# A minibinder against an Alteromonadaceae acyl-CoA thioester hydrolase

The starting design, a 94-residue minibinder, lay against an Alteromonadaceae acyl-CoA thioester hydrolase with a helix and two strands. Helix 3 covered a largely hydrophobic surface, while each strand paired with a target strand through backbone hydrogen bonds.

Target sequence: MAFVVKHVEMHNNAPARFNQMLSIHSHIVELKGASMTFKQDIINAQDQKLLVTVQAKIACVDLANMRPRRIPEAMLGEFSRVI

Starting design: SPPPVSEAARELLRRLEEGRADESELAEEIRRLLAAAAREPDPAKRLNYIVELTQYAILHLLMSGGRPSVIRLRADGAAALFPGTVRADFDFDQ

Predicted structure:
């Protein structure tokens, strides 16, 4: 099985500067049977200013034919407990 | 068409699954991709770098059991990404 990116939305709010410390904060925002949606925030770690936001939807596919498949149930169970 | 997954990304992912790599290698690869995106004049290539680093951040989150995760890294050069909002859809049913 493989995960492939289906959709990306990126908001560029401010530039990063040379030698700044950055934090990329990631979490699941939506969990479905064959797809997941994630949000990543890239933040200046020193002043907590939001620089970039990315929202990405990934789909689970069968590697042999690249057709959609369900996310393994054990994985769905694990992730649903921490949303 | 789907964005290409680089050979370096596939190799790093394999080593992470085998326990032969750690979060510092993941953070370094993300730093490299941000720097490449910052220096890339072609908007489509910049987007591909961002998509690739997003895949690494997603993998890191999934390896942590789906819990919210944080990756820290030092910016390499001025990471002036293209302004505003970019949306892209990828079709993999060919």
């Amino acid at each position: 099985m493989a995960f492939v990116v289906k959709h990306v939305e990126m908001h560029n709010n401010a530039p990063a500067r040379f030698n700044q410390m950055l934090s990329i904060h990631s979490h699941i925002v939506e969990l479905k049977g064959a797809s997941m949606t994630f949000k990543q925030d890239i933040i200046n770690a020193q002043d907590q200013k939001l620089l970039v936001t990315v929202q990405a939807k990934i789909a689970c596919v069968d590697l042999a034919n690249m057709r959609p498949r369900r996310i393994p149930e054990a994985m769905l169970g694990e992730f649903s407990r921490v949303i | 068409s789907p964005p290409p997954v680089s050979e370096a990304a596939r190799e790093l992912l394999r080593r992470l699954e085998e326990g032969r790599a750690d979060e510092s290698e993941l953070a370094e690869e993300i730093r490299r991709l941000l720097a490449a995106a910052a220096r890339e004049p072609d908007p489509a290539k910049r987007l591909n770098y961002i998509v690739e680093l997003t895949q690494y951040a997603i993998l890191h989150l999934l390896m942590s059991g789906g819990r919210p995760s944080v990756i820290r890294l030092r910016a390499d050069g001025a990471a002036a990404l293209f302004p505003g909002t970019v949306r892209a859809d990828f079709d993999f049913d060919q």

Binder strand 1 ran alongside target N19 to S26, and strand 2 alongside target K6 to M10. Residues below belong to the binder unless marked as the target's. All structures and binding outcomes were computed, not measured. Each design was made from the incumbent, the best design so far.

## Helix 3 and strand 2

R87M+F90G replaced an arginine salt-bridged to target E9 and a phenylalanine resting on target V5 and K6. For this variant, predicted affinity declined. M87 touched target H7 and E9 but could not pair charges, and G90 kept only the backbone hydrogen bond. Losing either the salt bridge or the ring could explain the decline.

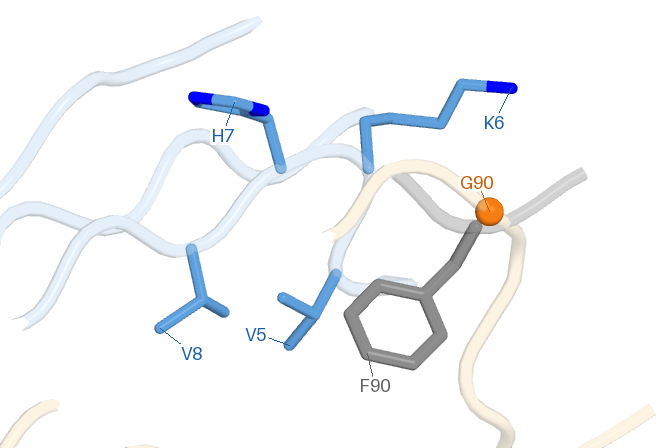
F90G beside target V5 to V8, with the old side chain gray, the new one orange and target residues blue. In every panel, a dashed line is a polar contact in that particular model; only those that persist from model to model count as bonds in the text.

Q55L+I58T+A88E altered Q55, against target V5; I58, against target F38 and I58; and A88, whose backbone bonded to target H7 and V8. Modelling placed it below the incumbent. L55 and E88 preserved their contacts, but T58 no longer reached target I58, suggesting that threonine was too small or polar for this patch.

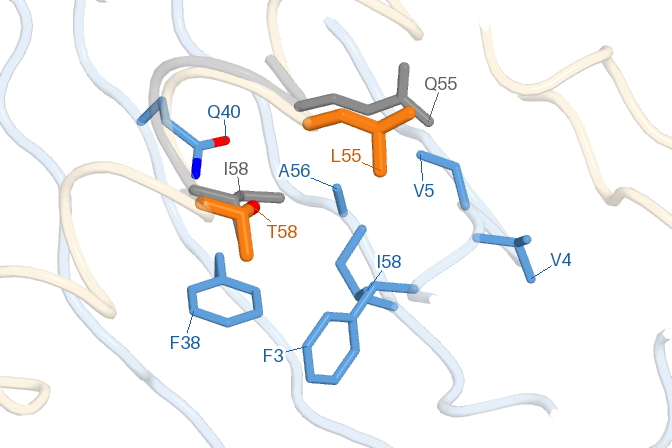
I58T and Q55L near target V5, F38 and I58.

P4G+L62F+D76S changed L62, nestled among target F3, M36, F38 and F79, and two loop residues with little or no target contact. This design was predicted to bind more favorably and became the incumbent. F62 kept the same neighbours, while G4 and S76 only grazed the target. The larger ring may have filled this aromatic pocket better, although its effect was not isolated.

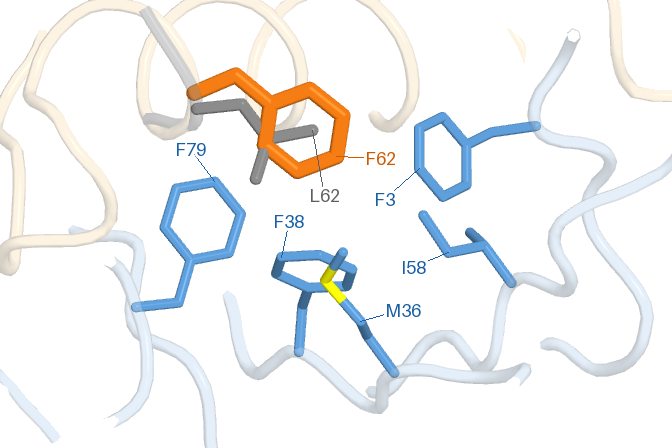
L62F among target F3, M36, F38 and F79.

T54R+A88D+F90V changed a threonine skimming target Q40, V54 and A56, plus the residues paired with target K6 to V8. In silico, these mutations were expected to lower affinity sharply. R54 met target V54, but D88 and V90 lost stable contact, and helix 3 lost contacts with target V5 and V8. New charges near hydrophobic residues, together with the missing ring, may have loosened strand 2.

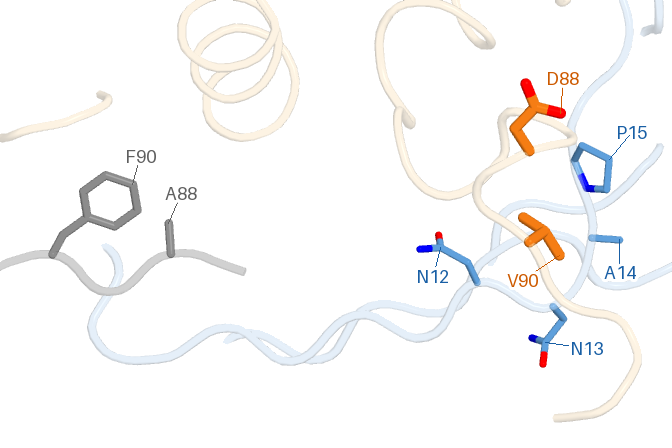
F90V and A88D near target N12 to P15, with the old binder laid onto the new pose.

V5L+A88N altered a loop valine touching target V4 and the alanine bonded to target H7 and V8. Predicted affinity hardly moved, and the incumbent stayed. L5 brushed target F3, and N88 retained the backbone bonds, which probably mattered more here than the side chain.

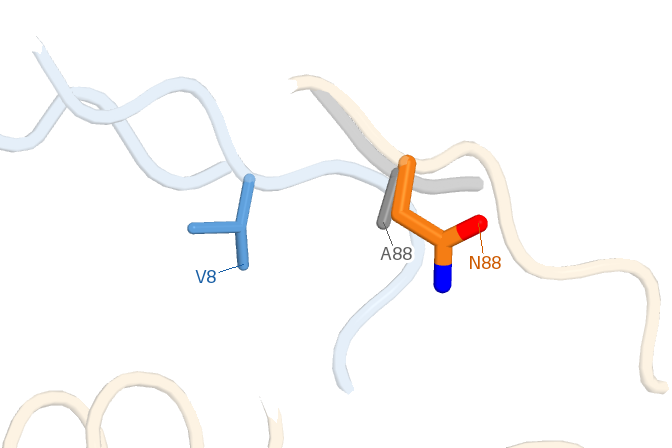
A88N beside target V8.

## Strand 1 and the surrounding contacts

I58S+A75V changed the isoleucine on target F38 and I58, and an alanine bonded to target N19 and Q20. Computed affinity declined steeply. V75 added contacts with target R17 and F18, but S58 lost target I58 and F62 lost target F38. The added contacts apparently could not offset poorer packing under the helix.

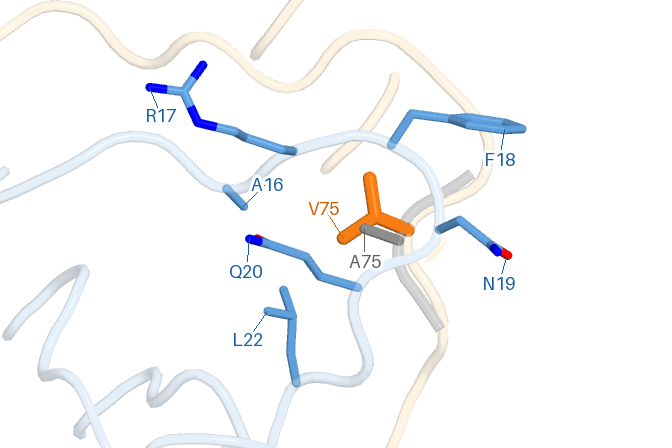
A75V near target R17, F18 and L22.

I71Q+F90I replaced the backbone partner of target I24 and the ring on target V5 and K6. Modelling placed it far below the incumbent. No reliable binding arrangement emerged, so contacts could not explain the loss.

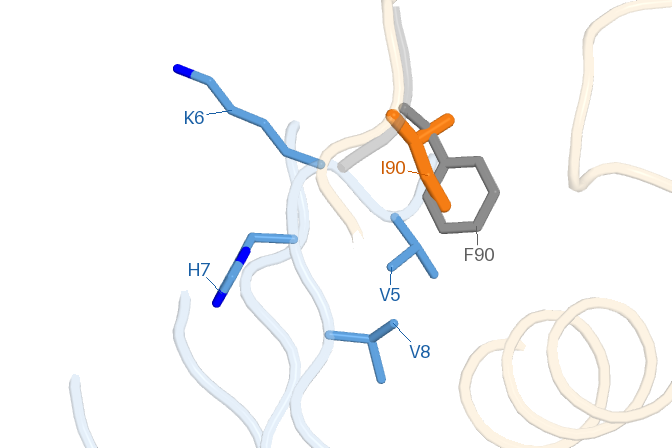
F90I beside target V5 to V8.

R72E+L81I changed an arginine against target S23 and a leucine against target N12 and V52. This design was predicted to bind less favorably than the incumbent. Both positions kept their partners and I81 added target P15, but V51, Q55 and L61 lost contacts while others formed. No clear cause stood out.

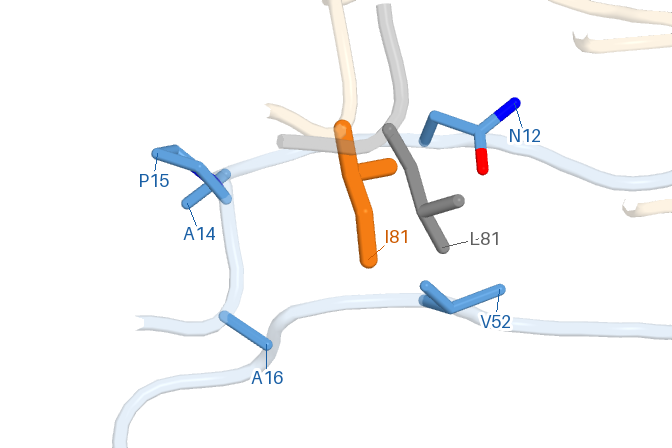
L81I near target N12, P15 and V52.

G66A+D89Y altered a loop glycine lightly touching the surface around target F79 and an aspartate hydrogen-bonded to target H7. In silico, the pair was expected to lower affinity greatly. A66 pressed against target F79 and Y89 still bonded to target H7, but A88 lost its bond to that histidine. The loop may have needed glycine's flexibility, or tyrosine may have crowded strand 2.

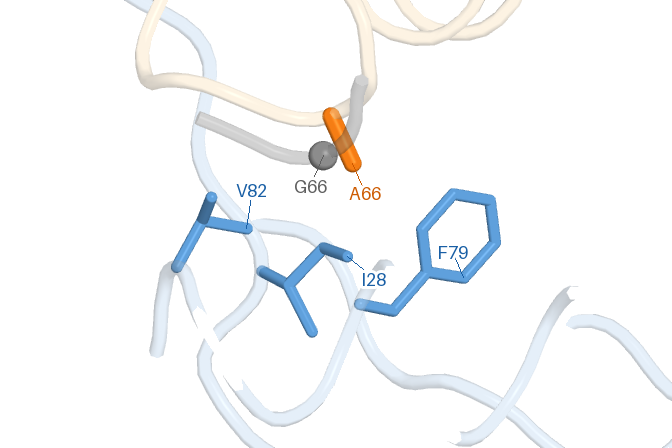
G66A near target I28, F79 and V82.

R87Q+D89L replaced the polar partners of target E9 and H7. Predicted affinity moved far downward. The binder shifted, and neither new residue held a stable contact, suggesting that the original pair helped align strand 2.

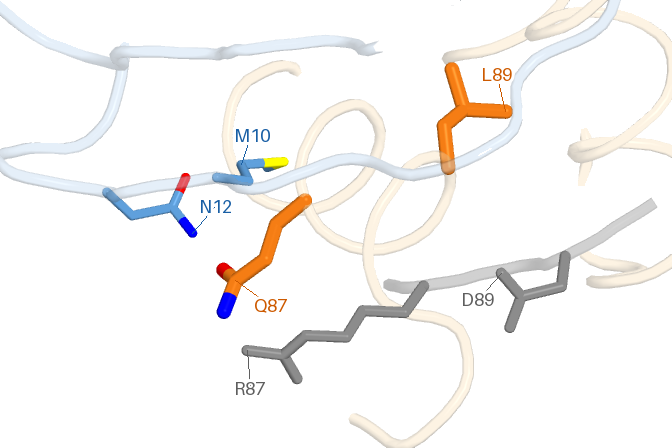
R87Q and D89L near target M10 and N12, with the old binder laid onto the new pose.

## Helix 3 and its flanking strands

L61Y+R72N changed a leucine set among target S26, H27, I28 and F38, and the arginine on target S23. Modelled affinity declined markedly. Y61 also reached target F79 and N72 hydrogen-bonded to target S23, but R67 left target V82 and lay near target R81. Tyrosine's bulk may have displaced the loop, bringing like charges together.

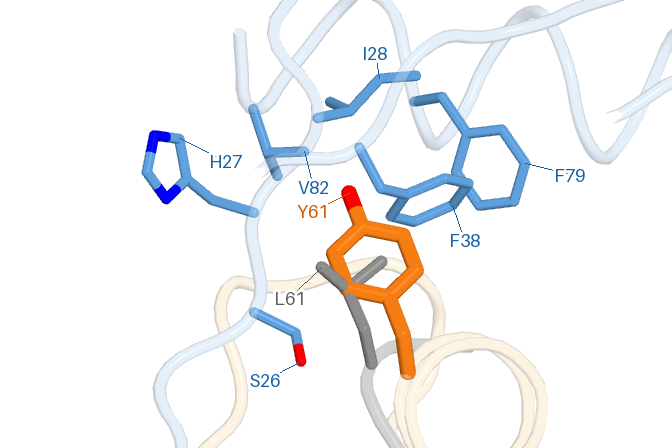
L61Y among target H27, I28, F38 and F79.

Q55L+F90Y altered two residues touching target V5, the second also paired with target K6. Modelling placed it above the incumbent, which it replaced. L55 had no stable contact, while Y90 preserved the ring's packing and the backbone bond. The contacts did not explain the gain, though leucine generally favors helices.

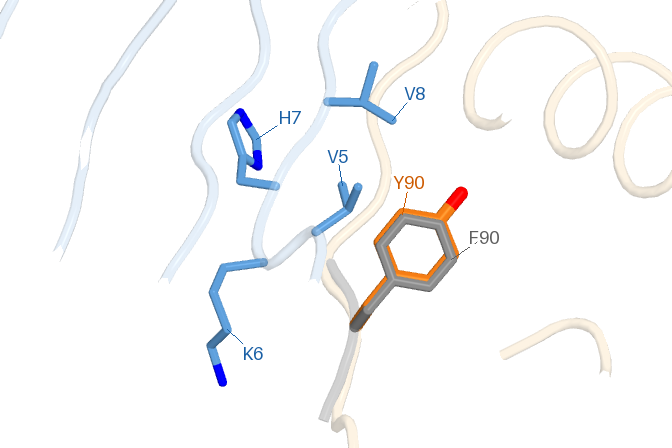
F90Y beside target V5 to V8.

I58Q+V70H+F92W changed I58, on target F38 and I58; V70, on target H25; and F92, on target V4, K6 and V61. This design was predicted to bind far less favorably than the incumbent. Its placement was uncertain, but the result fitted the earlier losses with polar residues at position 58.

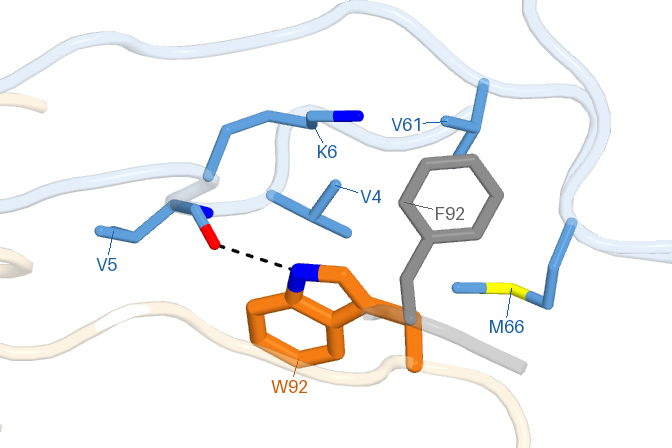
F92W near target V4, K6 and V61.

R67L+L73K replaced the arginine on target V82 and a leucine that both touched and paired with target L22. In silico, these mutations were expected to lower affinity severely, and they left no dependable model of the complex. Lysine may have been ill suited to a hydrophobic neighbour.

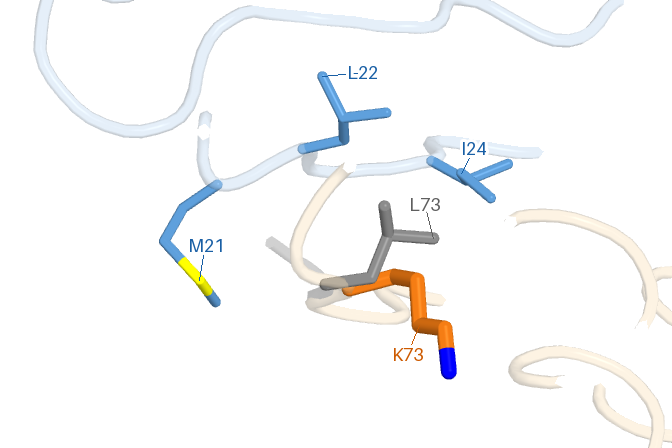
L73K beside target M21, L22 and I24.

F62L+R74P+F82P changed the ring in the pocket around target F38, an arginine on target N19 and M21, and a residue whose backbone bonded to target N12. Predicted affinity dropped a long way. L62 now met target E78, F79, R81 and V82. Both prolines made backbone bonds, but S69 came unpaired from target S26. Proline's rigidity may have distorted strand 1.

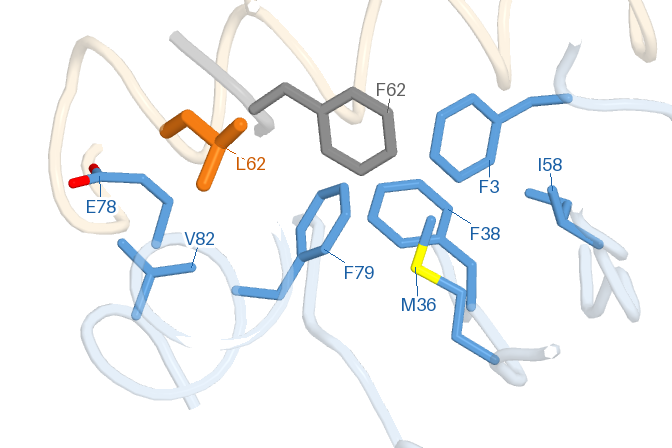
F62L near target F38, E78, F79 and V82.

## The strands and peripheral contacts

V5Q+V86L changed a loop valine, by then without stable contact, and the valine paired with and resting on target M10. Predicted affinity improved, making this design the incumbent. Q5 touched target V4 and L86 kept its hold on target M10. I50 and A57 gained target V54 and Q40 respectively, although F62 lost target F3. Either mutation may have helped helix 3 settle.

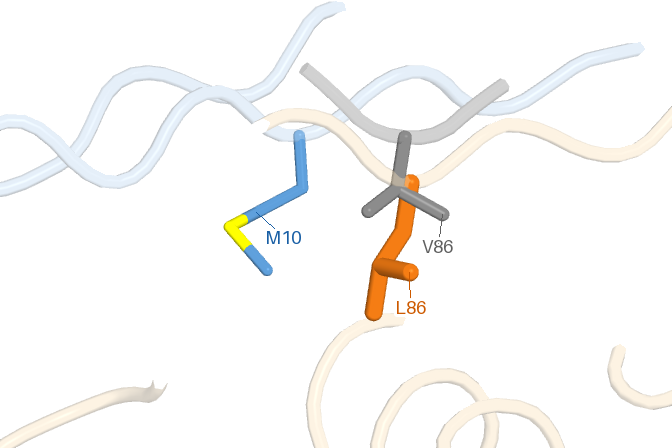
V86L beside target M10.

I71A+S76I altered the backbone partner of target I24 and a serine just brushing target F18. Modelling placed it far below the incumbent, without a trustworthy pose. Alanine favors strands less than isoleucine does, which may have weakened strand 1.

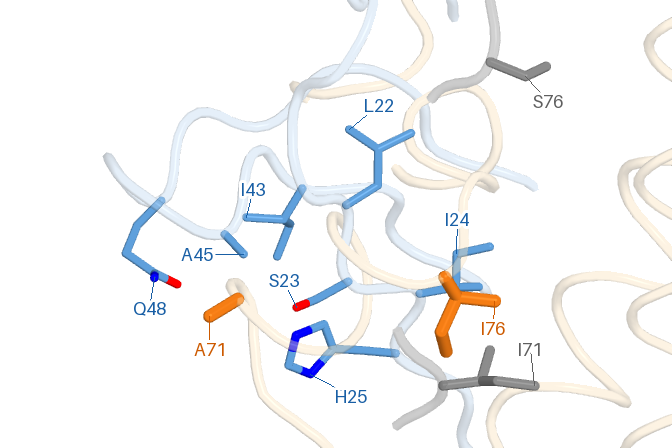
I71A and S76I with target L22 to H25, the variant laid onto the earlier design's pose.

L47V+R67E changed residues touching target V8 and V82 respectively. This design was predicted to bind much less favorably than the incumbent. The binder could not be placed reliably, leaving the roles of the shorter side chain and the reversed charge unresolved.

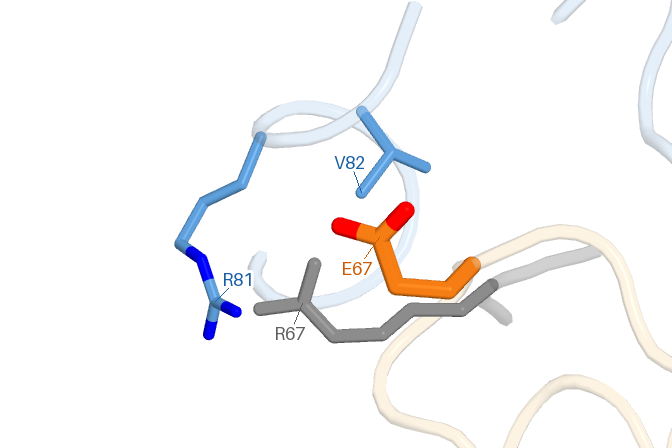
R67E near target R81 and V82.

E17D+I71P replaced a helix 1 glutamate lying on target M1 and F3, and the isoleucine paired with target I24. In silico, the two mutations were expected to lower affinity drastically, and no convincing complex emerged. Proline lacks a backbone amide hydrogen and probably disrupted strand pairing.

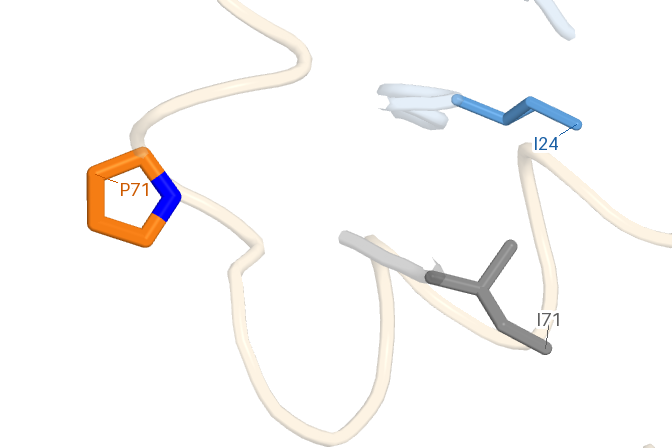
I71P beside target I24, with the variant laid onto the earlier design's pose.

## The whole interface

The best design carried P4G+V5Q+Q55L+L62F+D76S+V86L+F90Y. Its interface was modelled with confidence, and its predicted binding was far better than that of the starting design.

Final sequence: SPPGQSEAARELLRRLEEGRADESELAEEIRRLLAAAAREPDPAKRLNYIVELTLYAILHLFMSGGRPSVIRLRASGAAALFPGTLRADYDFDQ

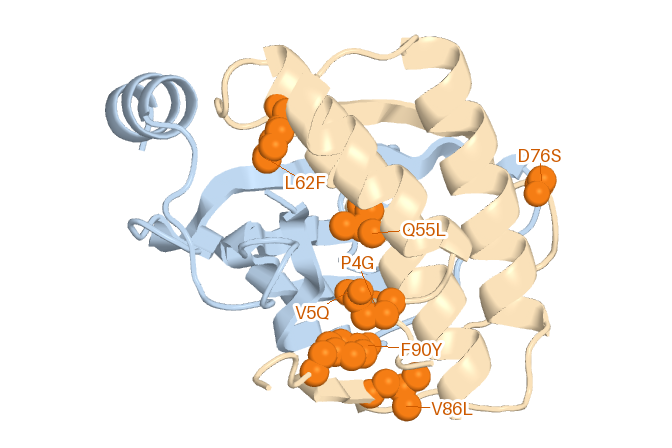
The final complex, with the target pale blue, the binder pale orange and side chains that differ from the start as orange spheres.

The predictions favored hydrophobic side chains on helix 3 around target F38: isoleucine at 58, leucine at 61 and phenylalanine at 62. They also favored intact backbone pairing along both strands, with I71 and L73 retained in strand 1. In strand 2, they favored leucine at 86 against target M10, R87 and D89 opposite target E9 and H7, and an aromatic ring at 90 over target V5 and K6.

Mutations always came in groups, so these preferences remained inferences. With that caution, the predictions argued against polar residues at 58, tyrosine at 61, acidic residues at 88, proline in strand 1, and replacing R67 or I71. They favored modest refinements that preserved the paired strands and the packing between them.